Interviewer: The starting design is a 90-residue minibinder against a putative plant protein, non-specific lipid-transfer protein 14.

Target: MSCMKEATHASIDCTTVLSLISGCSNFVEFGDPEPLLGTPCCDGVTNMYKVASDSIENRRSTCNCMMGFITMYNPNATAVARLPGLCGVSLGFTIDPATACDT

Starting binder: PSVEELVDAFRRERSDHSLIYFMAVKLALREELKALGVGEEYFRRLLRILRREFENLEGAIERGGSEEEIEEAYRRFISRYREERAAAAQ

Folding the sequences together gives this model.
């Protein structure tokens, strides 16, 4: 039995989530330059917001993907936390290691 | 995997997962420089230099560049990486 066949009801893949924000690589690592609306970075963040807004399951999966990203790769956590606000979206959760993704 | 292996894979796959690949490069570089006894300041300086070289490769792939354009960007990254690694090893 493959988990892929249940994907129609299942959470999103973290590789997909993180690929959405590939345009933000400089900012999430170094904290500069701050992204601008209309750039690939903020377009990707907007798409991440749309994915997270699609369902409670997607929100939790997106949240978990971002928490795992921070834990595994140790980016500039302050920069990552500021990213939704800089791009004009609200994900419904805070992006930092202490975030509980069940709420 | 090593820094060179990761960048080679990113190039060959023409991957659109550039953030994941660059962050993996960061982890590999940190391990390599730690083994050489290199400090945090040099690591962060080198990481920023290599980020710029990685952007050239990333951009060539995103533009749908020719094989030659992508290979040139790849060779530039590897050349700069090897130069800095050699300098760090003293």
């Amino acid at each position: 039995m493959s988990c892929m066949k249940e994907a129609t009801h299942a959470s999103i893949d973290c590789t997909t989530v993180l690929s959405l924000i590939s345009g933000c690589s400089n900012f999430v690592e170094f904290g500069d330059p701050e992204p601008l609306l209309g750039t690939p970075c903020c377009d990707g963040v907007t798409n991440m917001y749309k994915v997270a807004s699609d369902s409670i399951e997607n929100r939790r999966s997106t949240c978990n993907c971002m928490m795992g990203f921070i834990t595994m790769y140790n980016p500039n956590a302050t920069a990552v936390a500021r990213l939704p606000g800089l791009c004009g979206v609200s994900l419904g959760f805070t992006i930092d290691p202490a975030t509980a993704c069940d709420t | 995997p090593s820094v060179e292996e990761l960048v080679d894979a990113f190039r060959r796959e023409r991957s659109d997962h550039s953030l994941i690949y660059f962050m993996a490069v960061k982890l590999a570089l940190r391990e390599e420089l730690k083994a050489l006894g290199v400090g945090e300041e040099y690591f962060r300086r080198l990481l920023r230099i290599l980020r710029r070289e990685f952007e050239n490769l990333e951009g060539a792939i995103e533009r749908g560049g020719s094989e030659e354009e992508i290979e040139e960007a790849y060779r530039r990254f590897i050349s700069r990486y090897r130069e800095e690694r050699a300098a760090a090893a003293q």

How does it sit?

Designer: Every structure and binding outcome here is computed, not measured. The binder's second helix lays Leu19, Ile20, Met23 and Leu27 across a target surface including Leu18, Ile21, Phe69 and Tyr73, while its Lys26 pairs with target Glu29. Its third helix brings Leu47, Arg48 and Arg51 against target Phe30.

Interviewer: The first trial combines L47W, E55N and E58D. Is it worth pursuing for binding?

Designer: No, it is predicted to bind far worse. Binder Leu47 rests against target Glu29 and Phe30, Glu55 hydrogen-bonds to target Asn26, and Glu58 grazes target Ser22. The variant has no reliable placement, and the replacements can't be judged separately.

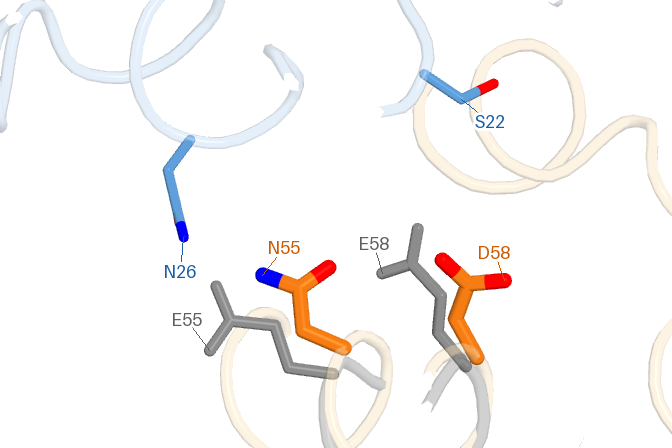
E55N and E58D, overlaid on the earlier pose near target Ser22 and Asn26, with old side chains gray, new ones orange and target residues blue. In every panel, a dashed line is a polar contact in that particular model; the text goes by what most predictions agree on, which may be fewer bonds.

Interviewer: Is S18T harmful or helpful?

Designer: Very harmful, the prediction suggests. Binder Ser18 only brushes target Ser22, yet with threonine the docking becomes uncertain. That contact explains little; perhaps a branch beside the backbone suits this helix poorly.

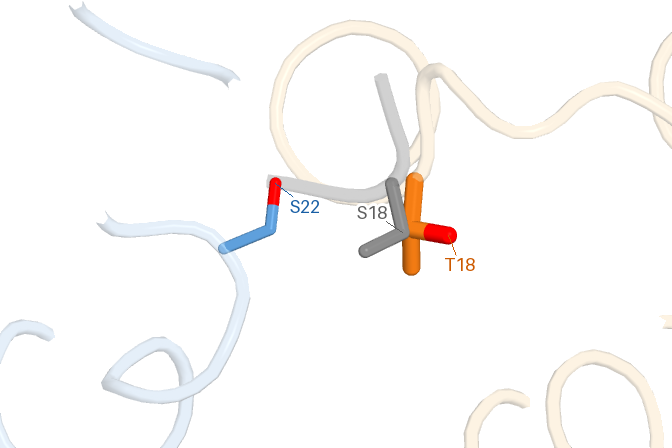
S18T beside target Ser22.

Interviewer: Rank E55D against the running best: which binds more strongly?

Designer: The running best, by a wide predicted margin. The shorter aspartate loses the hydrogen bond to target Asn26. Binder Arg51 gains one to target Ser25, but binder Leu19 loses its backbone bond to target Ser22, and binder Met23 leaves target Pro75. Which change matters is unclear.

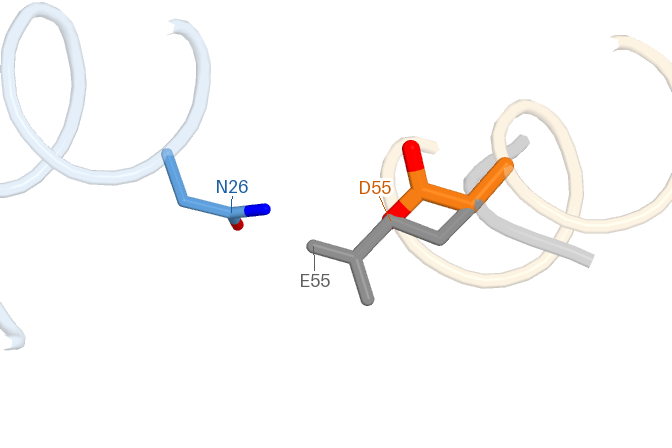
E55D beside target Asn26.

Interviewer: Should H17N, R51V and E62S together go into affinity maturation?

Designer: Yes; they are predicted to boost binding, and this becomes the running best. Binder Val51 touches target Asn26 as well as Phe30, whose ring may suit a compact nonpolar neighbor. Asn17 only skims target Thr15 and Ser19, which histidine engaged, and position 62 makes no lasting contact either way.

Elsewhere, binder Phe22 and Arg44 engage target Glu29, and binder Ser18 gains a backbone bond to target Ser22, while binder Glu55 loses its hydrogen bond. No single replacement can take the credit.

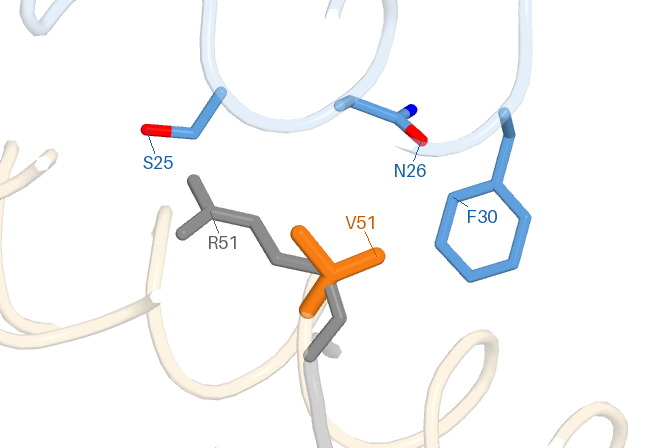
R51V with target Ser25, Asn26 and Phe30.

Interviewer: Tell me plainly whether S18M helps or harms binding.

Designer: It helps in the prediction, and joins the running best. Methionine keeps the backbone bond to target Ser22 and reaches target Ser25, plausibly because it is long and unbranched, unlike threonine. Binder Asn17 also gains a hydrogen bond to target Ser22, and binder Leu19 now meets target Leu18.

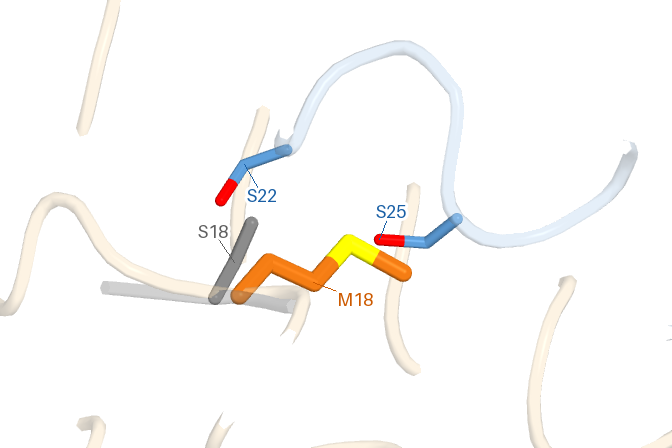
S18M with target Ser22 and Ser25.

Interviewer: Briefly: L47K and binding?

Designer: Predicted to impair it severely. Leucine lies against target Glu29 and Phe30; lysine leaves no dependable pose. Although it could in principle pair with the glutamate, leucine's compact, nonpolar shape probably fits better beside the ring.

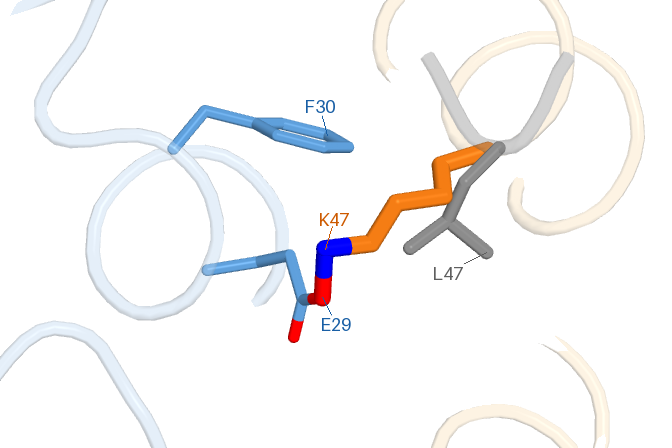
L47K near target Glu29 and Phe30.

Interviewer: Is the E55I variant worth pursuing?

Designer: No, its predicted binding is much weaker. Binder Glu55 now only grazes target Asn26, and isoleucine does the same, so the contacts don't explain the drop.

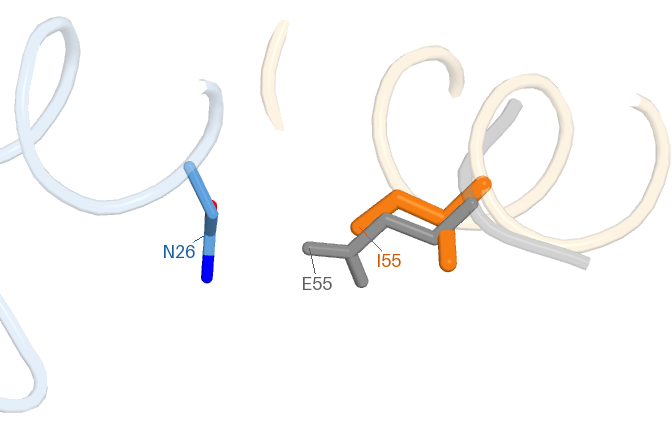
E55I beside target Asn26.

Interviewer: Is N17T harmful or helpful?

Designer: Apparently very harmful to modelled binding. From its loop, binder Asn17 hydrogen-bonds to target Ser22 and the backbone of target Thr15, and touches target Ser19. Threonine hardly reaches any of them, suggesting that asparagine's longer amide side chain fits this polar patch better.

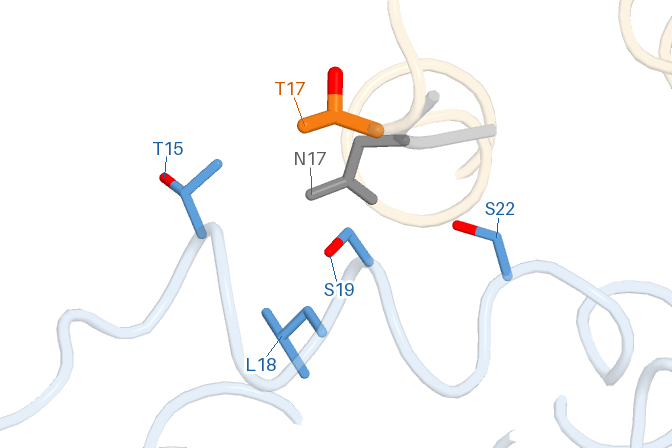
N17T with target Thr15, Leu18, Ser19 and Ser22.

Interviewer: Rank I20E, V51R and E58H together against the running best.

Designer: The running best is predicted to bind far more strongly. Binder Ile20 covers target Thr15 and Leu18, Val51 meets target Asn26 and Phe30, and Glu58 has no persistent contact. The variant finds no convincing position. Charging those nonpolar side chains may be costly, but neither replacement is isolated.

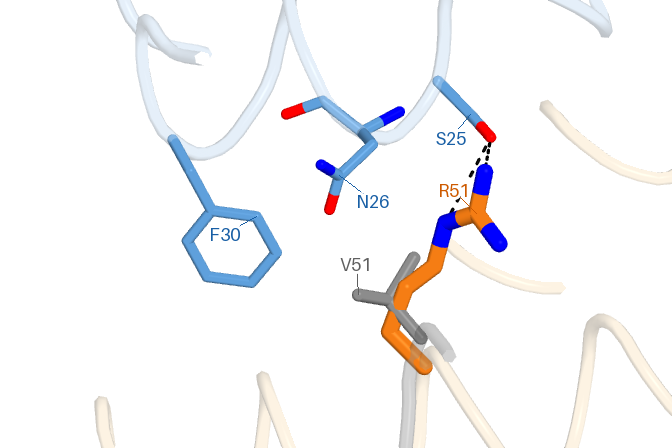
V51R near target Ser25, Asn26 and Phe30.

Interviewer: Should K26F, L27E and R48F go into affinity maturation?

Designer: No; together they seem to undermine predicted binding badly, and the pose becomes unreliable. Binder Lys26 forms a salt bridge with target Glu29 and hydrogen-bonds to the backbone of target Tyr73 and Asn74, while binder Arg48 pairs with target Asp32. Phenylalanine can do none of that. Binder Leu27, against target Tyr73, also becomes charged, so the blame can't be divided.

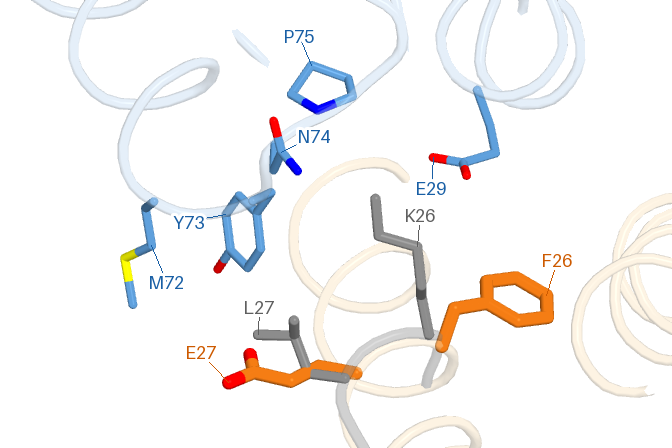
K26F and L27E, overlaid on the earlier pose near target Glu29, Tyr73 and Asn74.

Interviewer: Plainly, does combining I20L, M23V and A24F help or harm?

Designer: It harms predicted binding greatly. Binder Ile20 meets target Thr15 and Leu18, Met23 lies against target Phe69 and Tyr73, and Ala24 skims that tyrosine. The variant has no trustworthy placement. All the replacements are nonpolar, so shape may be the trouble, though no culprit stands alone.

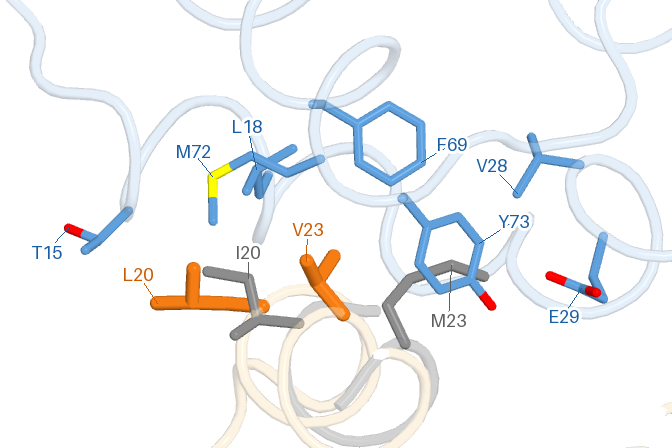
M23V and I20L near target Thr15, Leu18, Phe69 and Tyr73.

Interviewer: Briefly: L19Y and binding?

Designer: A large predicted loss. Binder Leu19 nestles among target Leu18, Ile21, Ser22, Ser25 and Phe69. Tyrosine reaches target Val28 and Tyr73 and bonds to the backbone of target Ile21, but loses target Leu18 and the backbone bond to Ser22. The pose shifts, and binder Asn17 loses its hydrogen bonds. The ring is probably too bulky.

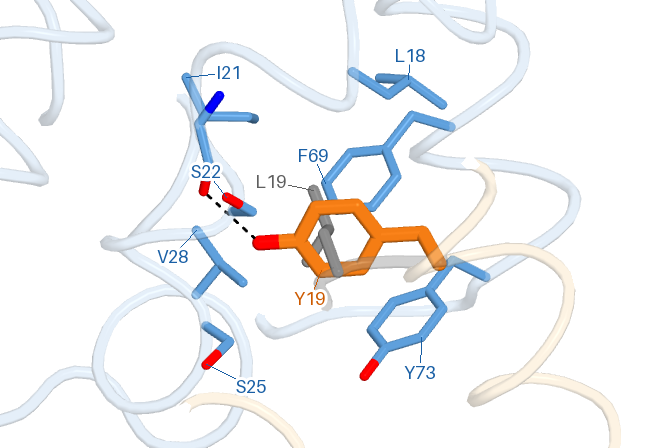
L19Y among target Leu18, Ile21, Ser22, Ser25, Val28, Phe69 and Tyr73.

Interviewer: Is the A24E variant worth pursuing?

Designer: Yes, it is predicted to bind better, and becomes the running best. Where alanine scarcely reaches target Tyr73, glutamate lies against it and hydrogen-bonds to it, so length with a polar tip seems useful here. Binder Arg44 also gains a bond to the backbone of target Glu29.

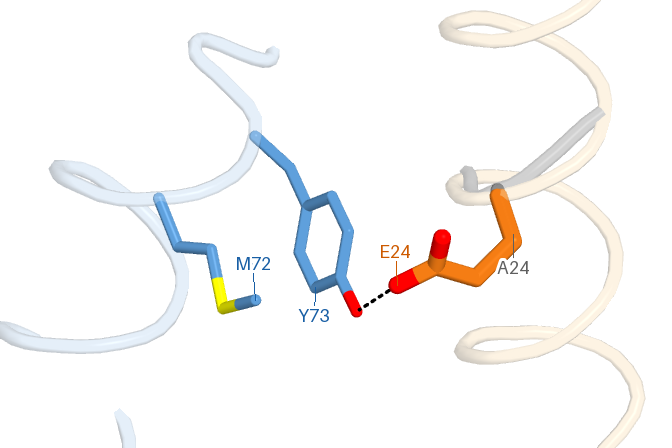
A24E with target Met72 and Tyr73.

Interviewer: Is L19F harmful or helpful?

Designer: Strongly harmful, as computed. Phenylalanine keeps leucine's contacts and adds target Val28, but binder Met18 loses target Ser25. That small change hardly explains the drop, though the tyrosine result also suggests a ring fits poorly here.

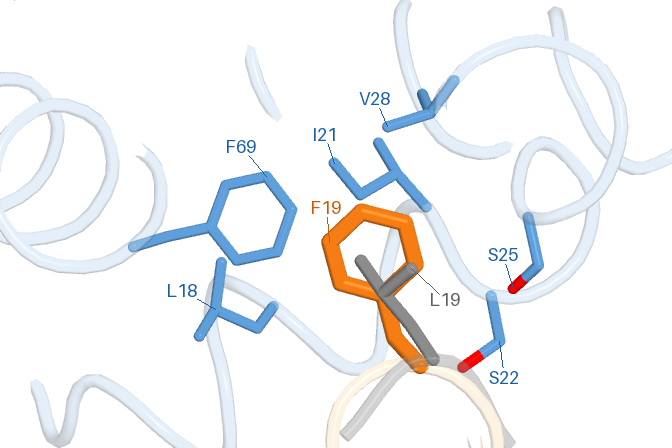
L19F among target Leu18, Ile21, Ser22, Ser25, Val28 and Phe69.

Interviewer: Rank D16G, N17D and E55I together against the running best.

Designer: The running best is expected to be far stronger; the variant doesn't dock convincingly. Binder Asp16 and Glu55 only brush the target, but binder Asn17 bonds to the backbone of target Thr15, and aspartate lacks its hydrogen-bond donor. Still, E55I already fared badly alone, so the loop replacements needn't be responsible.

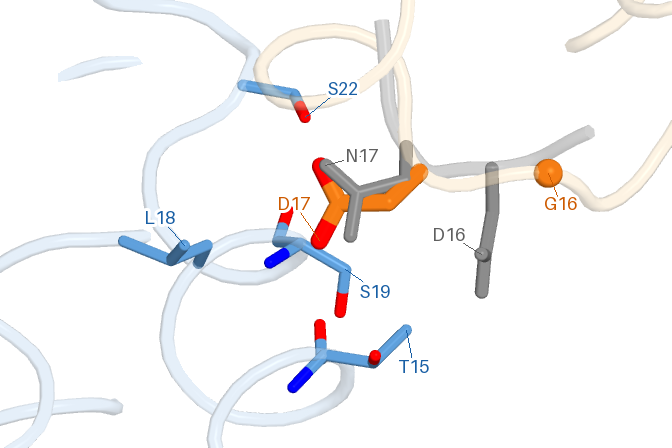
N17D and D16G, overlaid on the earlier pose near target Thr15, Ser19 and Ser22.

Interviewer: Should L27M go into affinity maturation?

Designer: Optional; predicted binding is about the same, so the running best keeps leucine. Methionine trades firm contact with target Tyr73 for glancing contact with target Met72 and Tyr73, suggesting some latitude here.

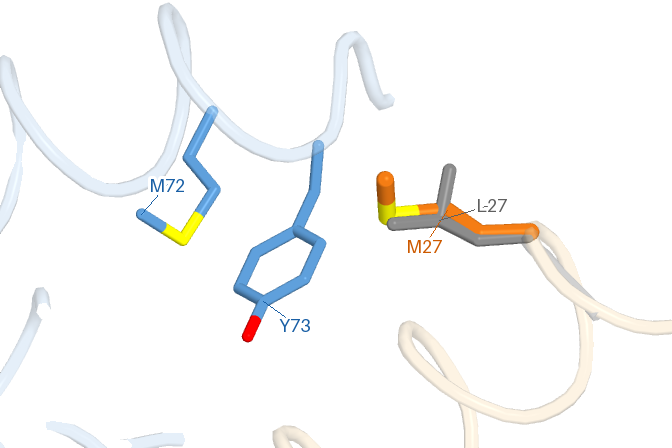
L27M with target Met72 and Tyr73.

Interviewer: Tell me plainly whether M18I, I20E and R44K together help or harm.

Designer: They harm modelled binding considerably. Binder Ile18 keeps the backbone bond to target Ser22 and leans on that residue instead of Ser25. Binder Glu20 hydrogen-bonds to target Thr15 but puts a charge beside target Leu18. Binder Lys44 loses arginine's bonds to target Glu29 and only skims target Phe30. Binder Asn17 also loses its hold. Any of these could contribute.

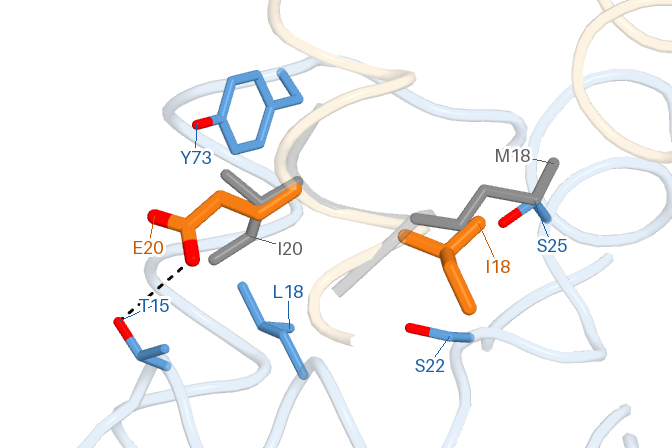
I20E and M18I near target Thr15, Leu18, Ser22 and Ser25.

Interviewer: Which design is best overall?

Designer: The one carrying H17N, S18M, A24E, R51V and E62S. It has a confidently modelled interface and is predicted to bind far better than the start.

Final binder: PSVEELVDAFRRERSDNMLIYFMEVKLALREELKALGVGEEYFRRLLRILVREFENLEGAISRGGSEEEIEEAYRRFISRYREERAAAAQ

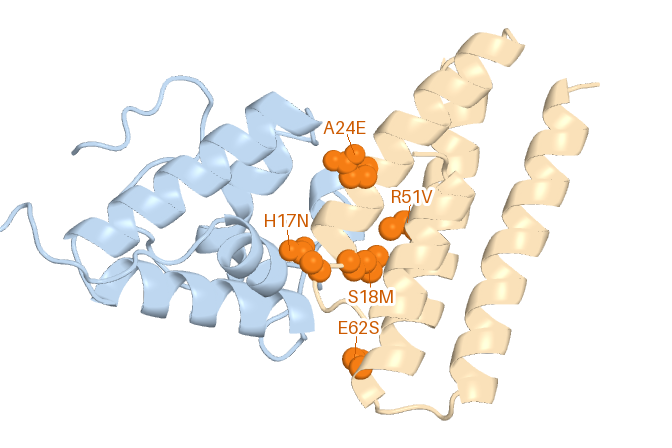
The final complex, with the target pale blue, the binder pale orange and side chains differing from the start as orange spheres.

Interviewer: What does this target want from a binder?

Designer: The predictions favor a nonpolar core: binder Leu19, Ile20 and Met23 over target Leu18, Ile21 and Phe69, with binder Leu47 and Val51 against target Phe30. Binder Asn17 and the long, unbranched Met18 suit the target's polar stretch from Thr15 to Ser25. Target Tyr73 favors glutamate at binder position 24 and accepts leucine or methionine at 27. Binder Lys26, Arg44 and Arg48 supply positive charge for target Glu29 and Asp32, though these, like positions 20, 23 and 51, were only changed in combinations.

In the binder, the predictions argue against rings at 19, threonine at 17 or 18, lysine at 47, and aspartate or isoleucine in place of Glu55. Extra contacts alone don't ensure better predicted binding; the side chain's shape apparently has to fit too.